# Design review: a minibinder against a SnoaL-like domain

The binder covers a largely hydrophobic surface on a SnoaL-like domain-containing protein from Pseudomonadota, formed by a helix, several strands and the adjoining loops, with polar residues around its rim.

Target sequence: MMPNPSLDLEDRLAIQDLLFRYARAADTRDVAAFAGCFRPGRVHITGPGFEVRDAQQNIDTLASMFEWTMHKVHNHEYTVRDAQAQGYCYCVATHVKREQGRRVKIDWHIRYEDELVRADGAWRFVRRHLDVGLIETLPLD

Starting binder, 65 residues: DSEEEIRALIAELESIRDSGDFDAVPLFFIVAFARGVLKKIGDDSESSKRLKELLEEVIEEFRDR

Predicted complex (target, then binder):
């Protein structure tokens, strides 16, 4: 059977929208929207030696450590099979905090490794793993 | 179990604070995880109250650097 470009495009756009919703939810501190990127009640984010399973605590921690963030989503590729997908997404997450009253910018160069599922007409994360390859800290003031 | 997990988190956070190495990435994850644990089990025990206090101390030190 030949591929159907419309169906492939629809999945690709829906997955891209999910990636943007995650970034926007994090940067606007929107706990409900952040949790909504995952299967209901099943937030699962992994990092170096730890996991986070609570959207409120993920967002609260981000807010308590940084006064401003911008998750800049870019290069991404997902393989879709039936109602499942997996792939990667690159993001430069800019964080601003203060050191001795002066603003600093901390950029996390992240490669997300993602597992996704389509259920009830929407793509959602099953799990999102963060692999931070490079961190840059620069003064802003 | 919960008590063992709390004590392990306290030990790891104390190690980070004592080292003075506040690498933001591992700090973010351990703090977010520990807050999730406290939300699930509450802060009624001495160990959970200590964990809650330690999280506040570590975040404050991170912001004051």
């Amino acid at each position: 059977m030949m591929p159907n470009p419309s169906l492939d495009l629809e999945d690709r756009l829906a997955i891209q929208d999910l990636l943007f919703r995650y970034a926007r939810a994090a940067d606007t501190r929107d706990v409900a929207a952040f949790a909504g990127c995952f299967r209901p009640g099943r937030v699962h984010i992994t990092g170096p030696g730890f996991e986070v399973r609570d959207a409120q605590q993920n967002i609260d921690t981000l807010a308590s450590m940084f006064e401003w963030t911008m998750h800049k989503v870019h290069n991404h590729e997902y393989t879709v099979r039936d109602a499942q997908a997996q792939g990667y997404c690159y993001c430069v997450a800019t964080h601003v905090k203060r050191e001795q009253g002066r603003r600093v910018k901390i950029d996390w160069h992240i490669r997300y490794e993602d597992e996704l599922v389509r259920a009830d007409g929407a793509w959602r994360f099953v799990r999102r793993h963060l692999d931070v390859g490079l961190i840059e800290t620069l003064p802003l003031d | 179990d919960s008590e063992e997990e709390i004590r392990a988190l306290i030990a790891e956070l104390e190690s980070i604070r004592d080292s003075g190495d506040f690498d933001a990435v591992p700090l973010f994850f351990i703090v977010a995880f520990a807050r999730g644990v406290l939300k699930k089990i509450g802060d009624d025990s001495e160990s959970s109250k200590r964990l809650k206090e330690l999280l506040e101390e570590v975040i404050e030190e991170f912001r004051d650097r």

Binder helix 2 makes most of the contacts, lying against the target's I45 to V52 stretch, its Q57 to M65 helix and W108. Binder helix 3 reaches target M65, F66 and K97. All structures and binding effects here are computed, not measured.

Each candidate is made from, and compared with, the reference: the best design so far, initially the starting binder. Edits carry forward only where stated.

## P26->V/F62->I/R63->K

P26->V/F62->I/R63->K is expected to weaken the complex greatly. Binder V26 gains packing on target P48, but I62 loses the aromatic ring's packing on target F66 and K97, and K63 drops a hydrogen bond to the target S64 backbone. Binder I59 also disengages, suggesting that helix 3 loosens.

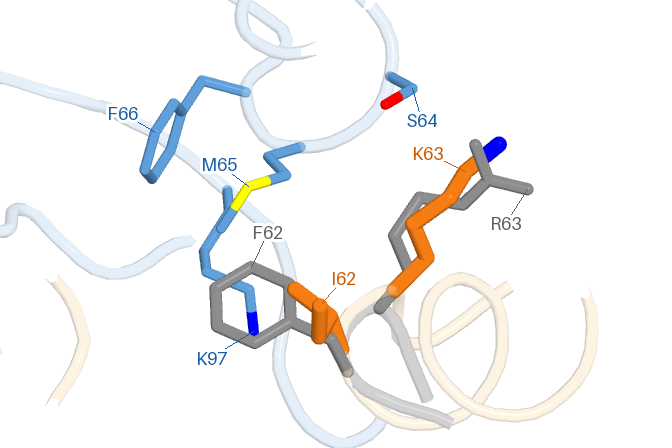
F62->I/R63->K near target S64, M65, F66 and K97, with old side chains gray, new ones orange and target residues blue. In every panel, a dashed line is a polar contact in that particular model; the discussion ignores those that don't recur across predictions.

## I30->L/A32->S

For predicted binding, I30->L/A32->S is of little consequence. Binder L30 keeps the contact with target F50, while S32 keeps target T61 but loses V52. Both replacements stay near the original size, which may explain the tolerance.

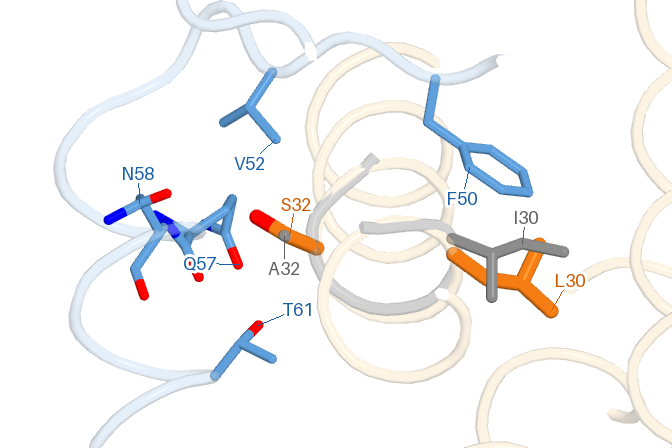
I30->L/A32->S beside target F50, V52 and T61.

## F33->W/R35->Q

F33->W/R35->Q, within helix 2, strongly disfavors modelled binding. The binder shifts: position 33 leaves target F50 and E51 for I106, W108 and I135, and position 35 trades hydrogen bonds to target T61 and S64 for contact with P48. The larger ring, the lost bonds or both may unsettle the original arrangement.

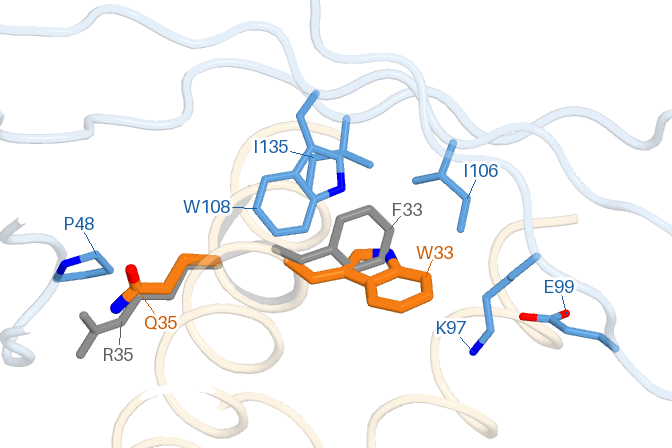
F33->W/R35->Q near target P48, I106, W108 and I135, with the old binder overlaid on the candidate's pose.

## P26->Y/D64->R

The P26->Y/D64->R candidate's affinity is estimated to be higher than the reference's. Binder P26 only grazes target P48, whereas Y26 rests against both P48 and F50, plausibly covering more hydrophobic surface. Binder R64 forms a backbone-to-backbone hydrogen bond with target Q100, which does not directly involve its charge. Their contributions cannot be separated, and both edits carry forward into the new reference.

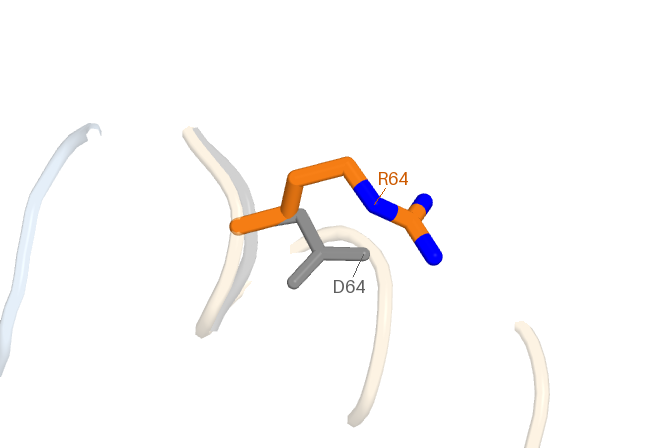
D64->R, with no target residue near enough to be drawn.

## F28->Y/F62->L/R65->I

Following F28->Y/F62->L/R65->I, predicted binding is sharply reduced. Binder Y28 adds hydrogen bonds to target N58, and I65 meets target E99 and Q100. However, binder L62 gives up target M65, F66 and the backbone bond to K97, and binder I59 again loses contact. The new bonds apparently cannot offset the loss of the ring at 62, or the hydroxyl itself may be costly to bury.

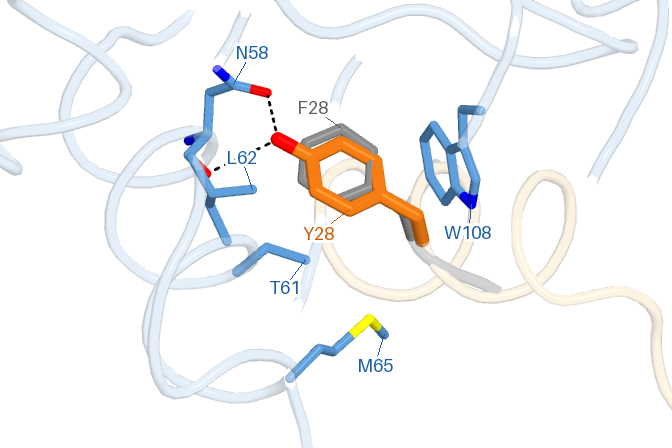
F28->Y among target N58, T61, L62, M65 and W108.

## F29->L/I30->L

For the F29->L/I30->L candidate, computed binding strength shrinks. Binder L29 retains target G47, P48 and F50 but no longer reaches I45, T46, V52 or L130. Since I30->L preserves its contact and is tolerated alongside A32->S, the smaller side chain at 29 is the likely cause.

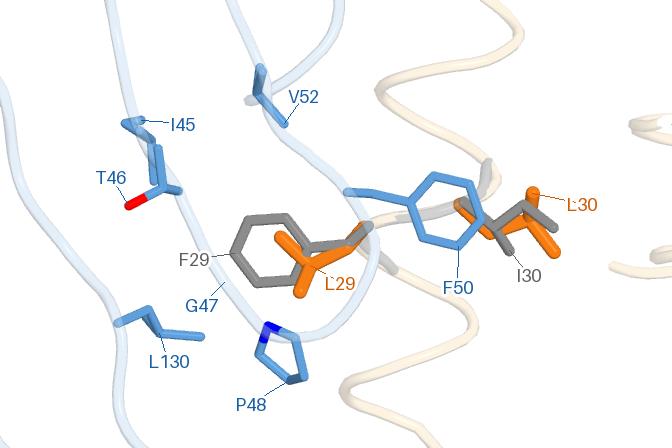
F29->L/I30->L with target I45, P48, F50, V52 and L130.

## R35->Y/I59->G/R65->K

R35->Y/I59->G/R65->K is expected to weaken the complex severely. The binder cannot be placed reliably, so its new contacts are unknown. In the reference, binder R35 hydrogen-bonds to target T61 and S64, and binder I59 lies on target S64 and M65. Glycine removes the latter side chain and may also destabilize helix 3.

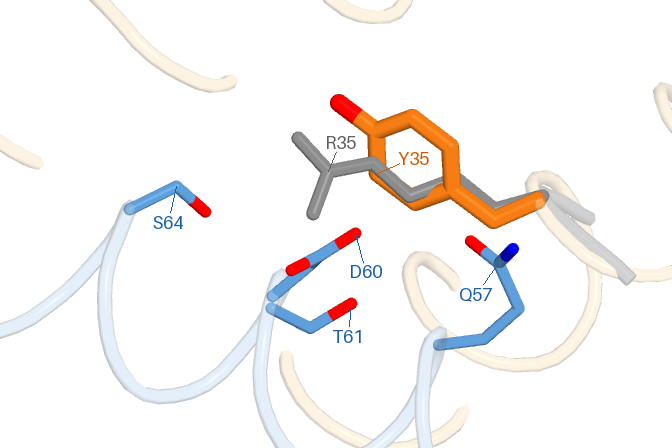
R35->Y overlaid on the reference pose, near target Q57, D60, T61 and S64.

## I6->F/S15->E/I30->L

For modelled binding, I6->F/S15->E/I30->L is harmful. Binder positions 6 and 15 make no consistent target contact before or after, and L30 stays on target F50. These contacts do not explain the result, though an indirect effect through helix 1 is possible.

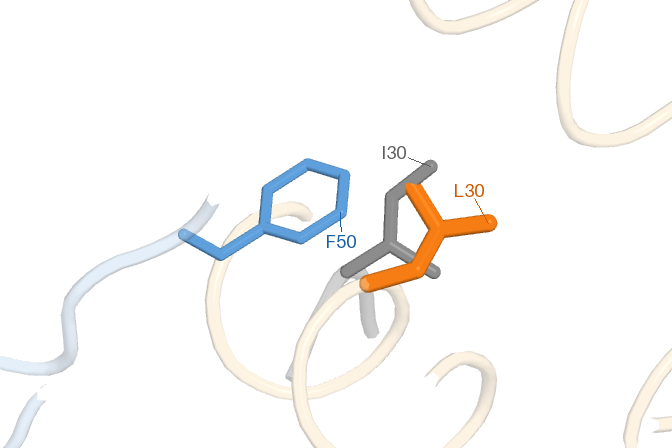
I30->L beside target F50.

## Y26->N/F62->Y

Y26->N/F62->Y, within the binding region, is predicted to disfavor binding. Binder Y62 preserves the contacts of F62, while the short, polar N26 only brushes target P48 and F50. Lost packing at 26 is the more plausible explanation.

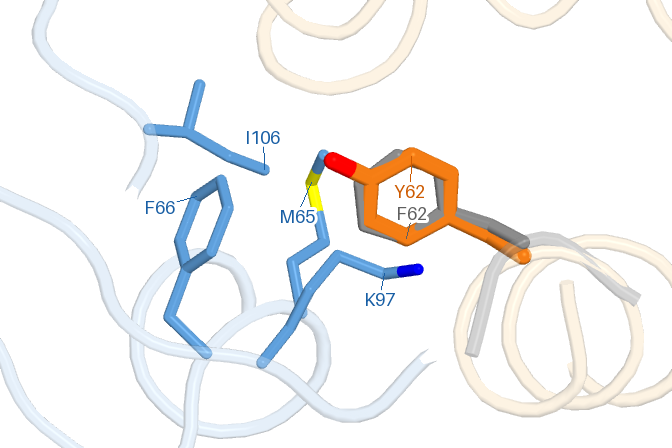
F62->Y with target M65, F66, K97 and I106.

## I30->L/I59->L

The I30->L/I59->L candidate's estimated affinity is close to the reference's. Binder L30 still meets target F50, and binder L59 keeps target S64 while losing M65. That one contact appears dispensable.

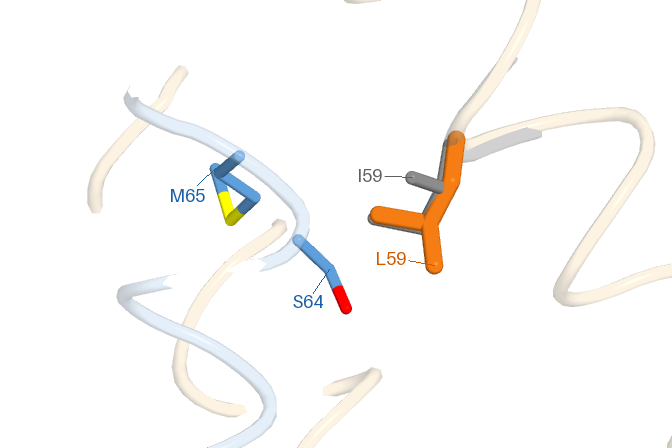
I59->L beside target S64 and M65.

## L27->I/F28->I/R35->Y

Following L27->I/F28->I/R35->Y, computed binding is greatly reduced. No dependable arrangement of the complex emerges. In the reference, binder L27 touches target M65, and binder F28 spans target N58, T61, L62, M65 and W108. Isoleucine probably cannot fill the ring's space, but the simultaneous loss of binder R35 clouds the attribution.

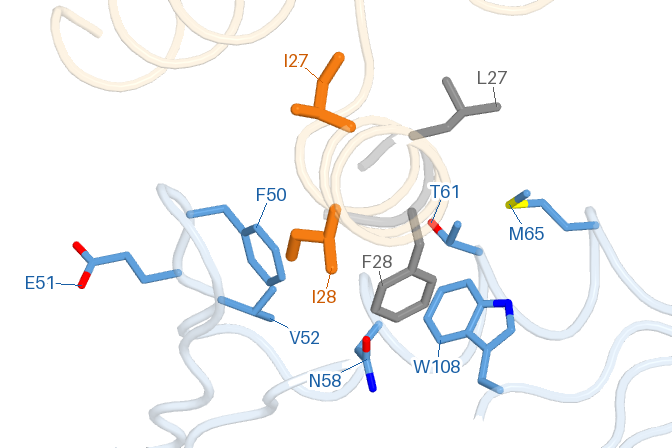
L27->I/F28->I with target F50, V52, N58, T61, M65 and W108.

## Y26->I/L27->F/F62->W

For the Y26->I/L27->F/F62->W candidate, predicted binding strength persists at about the same level. Binder I26 keeps target P48 but loses F50, and binder F27 stays on target M65. Binder W62 adds contact with target I106 and a hydrogen bond to the M65 backbone. Gains and losses may cancel, or each may be small.

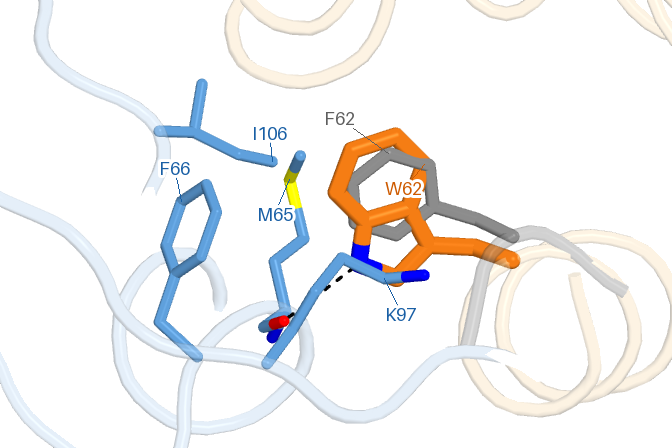
F62->W against target M65, F66, K97 and I106.

## R35->H/R63->L/R65->L

R35->H/R63->L/R65->L is expected to weaken the complex markedly. The binder's placement becomes uncertain. Of these arginines, only R35 is firmly engaged in the reference, while the others skim the target around K97. Removing so much positive charge could matter, but there are no reliable new contacts to settle the question.

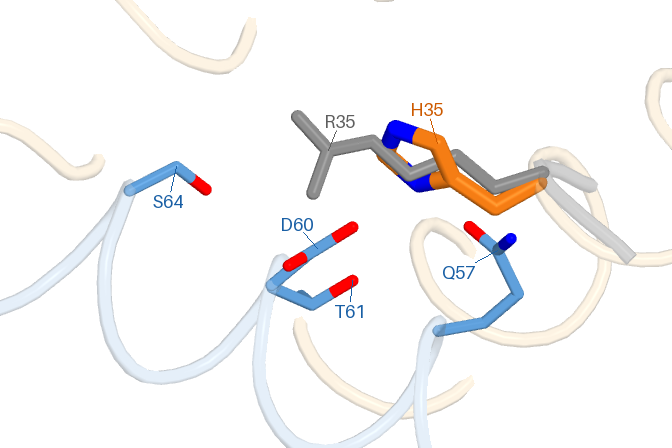
R35->H overlaid on the reference pose, near target Q57, D60, T61 and S64.

## V31->L/F33->L/R35->Q

For predicted binding, V31->L/F33->L/R35->Q is very harmful. Binder L31 moves from target T61 to M65, and binder L33 scarcely reaches target F50 and E51. Binder Q35 bonds to target T61 but not S64. Binder F29 also loses target I45 and L130, suggesting that helix 2 sits less snugly overall.

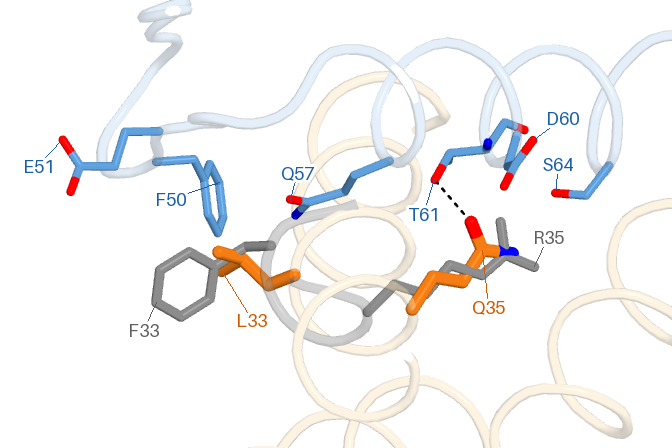
F33->L/R35->Q with target F50, E51, Q57, T61 and S64.

## L27->R/F28->I

L27->R/F28->I, within helix 2, strongly disfavors computed binding. The model finds no trustworthy placement. The edits put a charge where binder L27 meets the nonpolar target M65, and remove the ring that bridges the target helix and W108. Both candidates containing F28->I fare this way, which implicates that edit without isolating it.

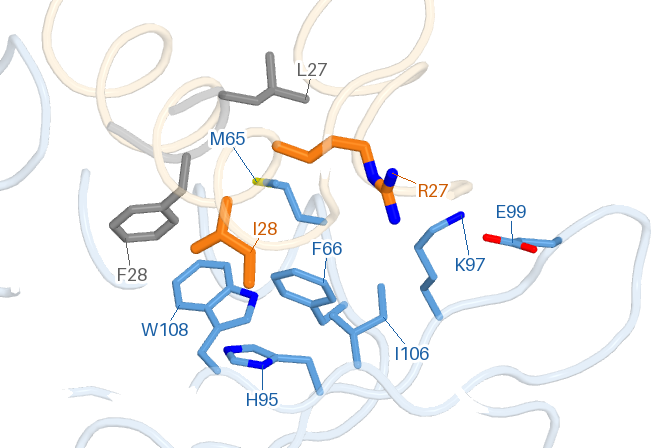
L27->R/F28->I overlaid on the reference pose, with target M65, F66, I106 and W108.

## V31->L/R35->H/F62->W

The V31->L/R35->H/F62->W candidate's affinity is estimated to be near the reference's. Binder H35 keeps target Q57 but loses the hydrogen bonds to T61 and S64. Binder L31 adds target M65, and binder W62 again gains target I106 and the M65 backbone bond, perhaps compensating. Binder R35 is therefore replaceable in at least this setting.

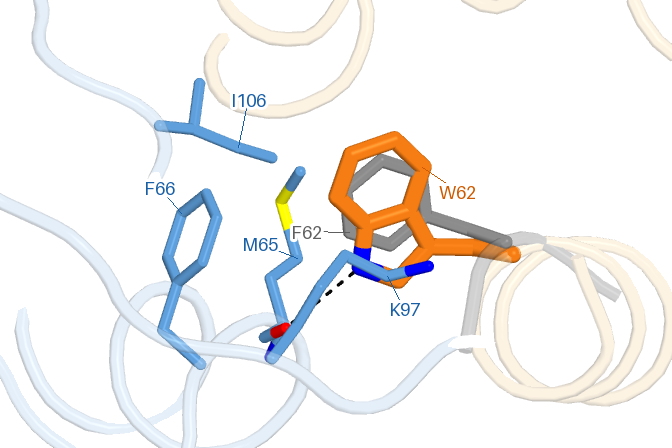
F62->W beside target M65, F66, K97 and I106.

## L9->I/Y26->D

Following L9->I/Y26->D, modelled binding is reduced. Binder position 9 loses only a marginal contact with target F50, whereas binder D26 leaves F50 and hardly meets P48. As with asparagine, a short polar side chain seems a poor match for this nonpolar patch.

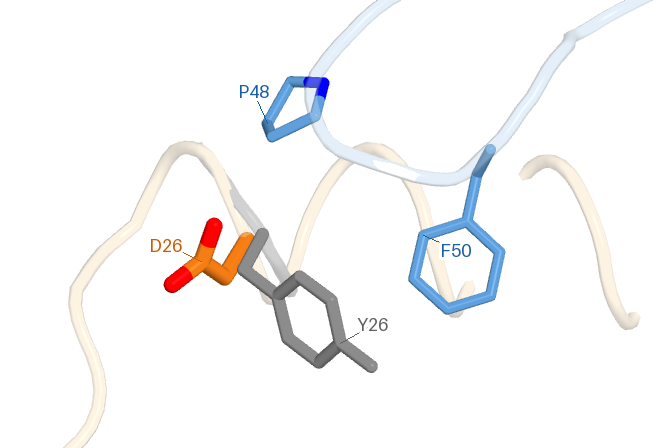
Y26->D near target P48 and F50.

## I30->M/A32->V/R65->H

For the I30->M/A32->V/R65->H candidate, predicted binding strength shrinks greatly. Binder M30 stays on target F50, and H65 remains peripheral. Binder V32 adds target Q57 and N58 to its contacts, yet binder F29, F33 and I59 each lose a partner. The branched valine may wedge the surfaces apart where alanine and serine fit.

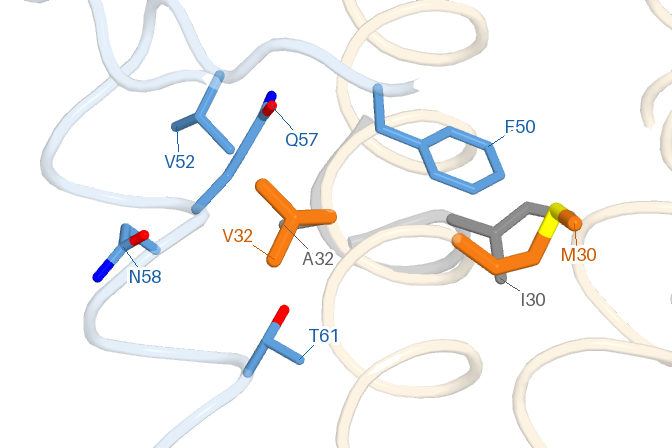
I30->M/A32->V among target F50, V52, Q57, N58 and T61.

## A24->S/F33->Y/R64->T

A24->S/F33->Y/R64->T is expected to strengthen the complex. Binder S24 keeps its packing on target W108 and adds a hydrogen bond to it. Binder Y33 retains target F50 but not E51, and binder T64 preserves the backbone bond with target Q100. Binder V25 and R63 also gain packing. Pairing a hydroxyl with the indole is a plausible benefit, although no candidate isolates it. All three edits carry forward.

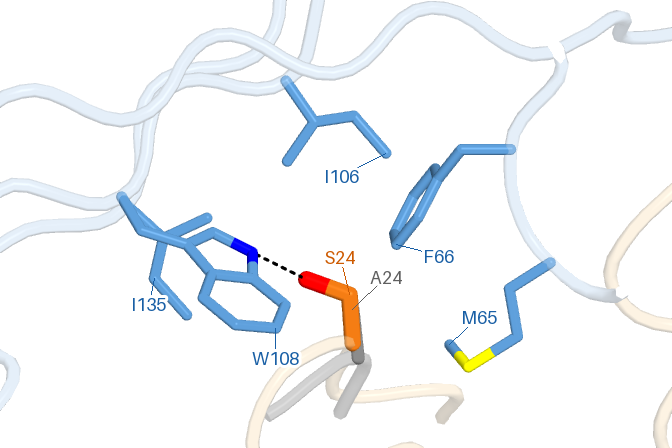
A24->S near target M65, I106, W108 and I135.

## The resulting design

The best design overall carries A24->S/P26->Y/F33->Y/D64->T relative to the start. It is predicted to bind far better than the starting binder, and its interface is modelled with confidence.

Final sequence: DSEEEIRALIAELESIRDSGDFDSVYLFFIVAYARGVLKKIGDDSESSKRLKELLEEVIEEFRTR

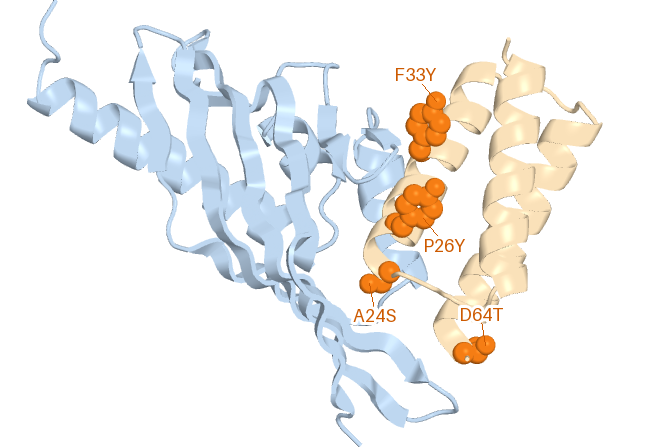
The whole final complex, with the target pale blue, the binder pale orange and side chains that differ from the start as orange spheres.

## What this target wants from a binder

The predictions favor an aromatic face on binder helix 2. F28 bridges the target helix and W108, while F29 reaches target I45, V52 and L130. Tyrosine at binder 26 covers target P48 and F50, though isoleucine is tolerated in one combination, and phenylalanine or tyrosine suits binder 33. Around these rings, the favored binder residues are serine at 24, isoleucine or leucine at 30, and something small at 32. Arginine is the safest choice at 35, where it bonds to target T61 and S64.

On helix 3, the predictions favor an aromatic at binder 62 against target M65, F66 and K97, supported by isoleucine or leucine at binder 59. Position 64 engages the target through its backbone and accepts different side chains.

Because every candidate combines edits, the cautions are inferences. The predictions argue against aliphatic replacements for the binder's rings at 28, 29, 33 and 62, short polar residues at 26, valine at 32, tryptophan at 33, a charge at 27, glycine at 59, and removing several interface arginines at once.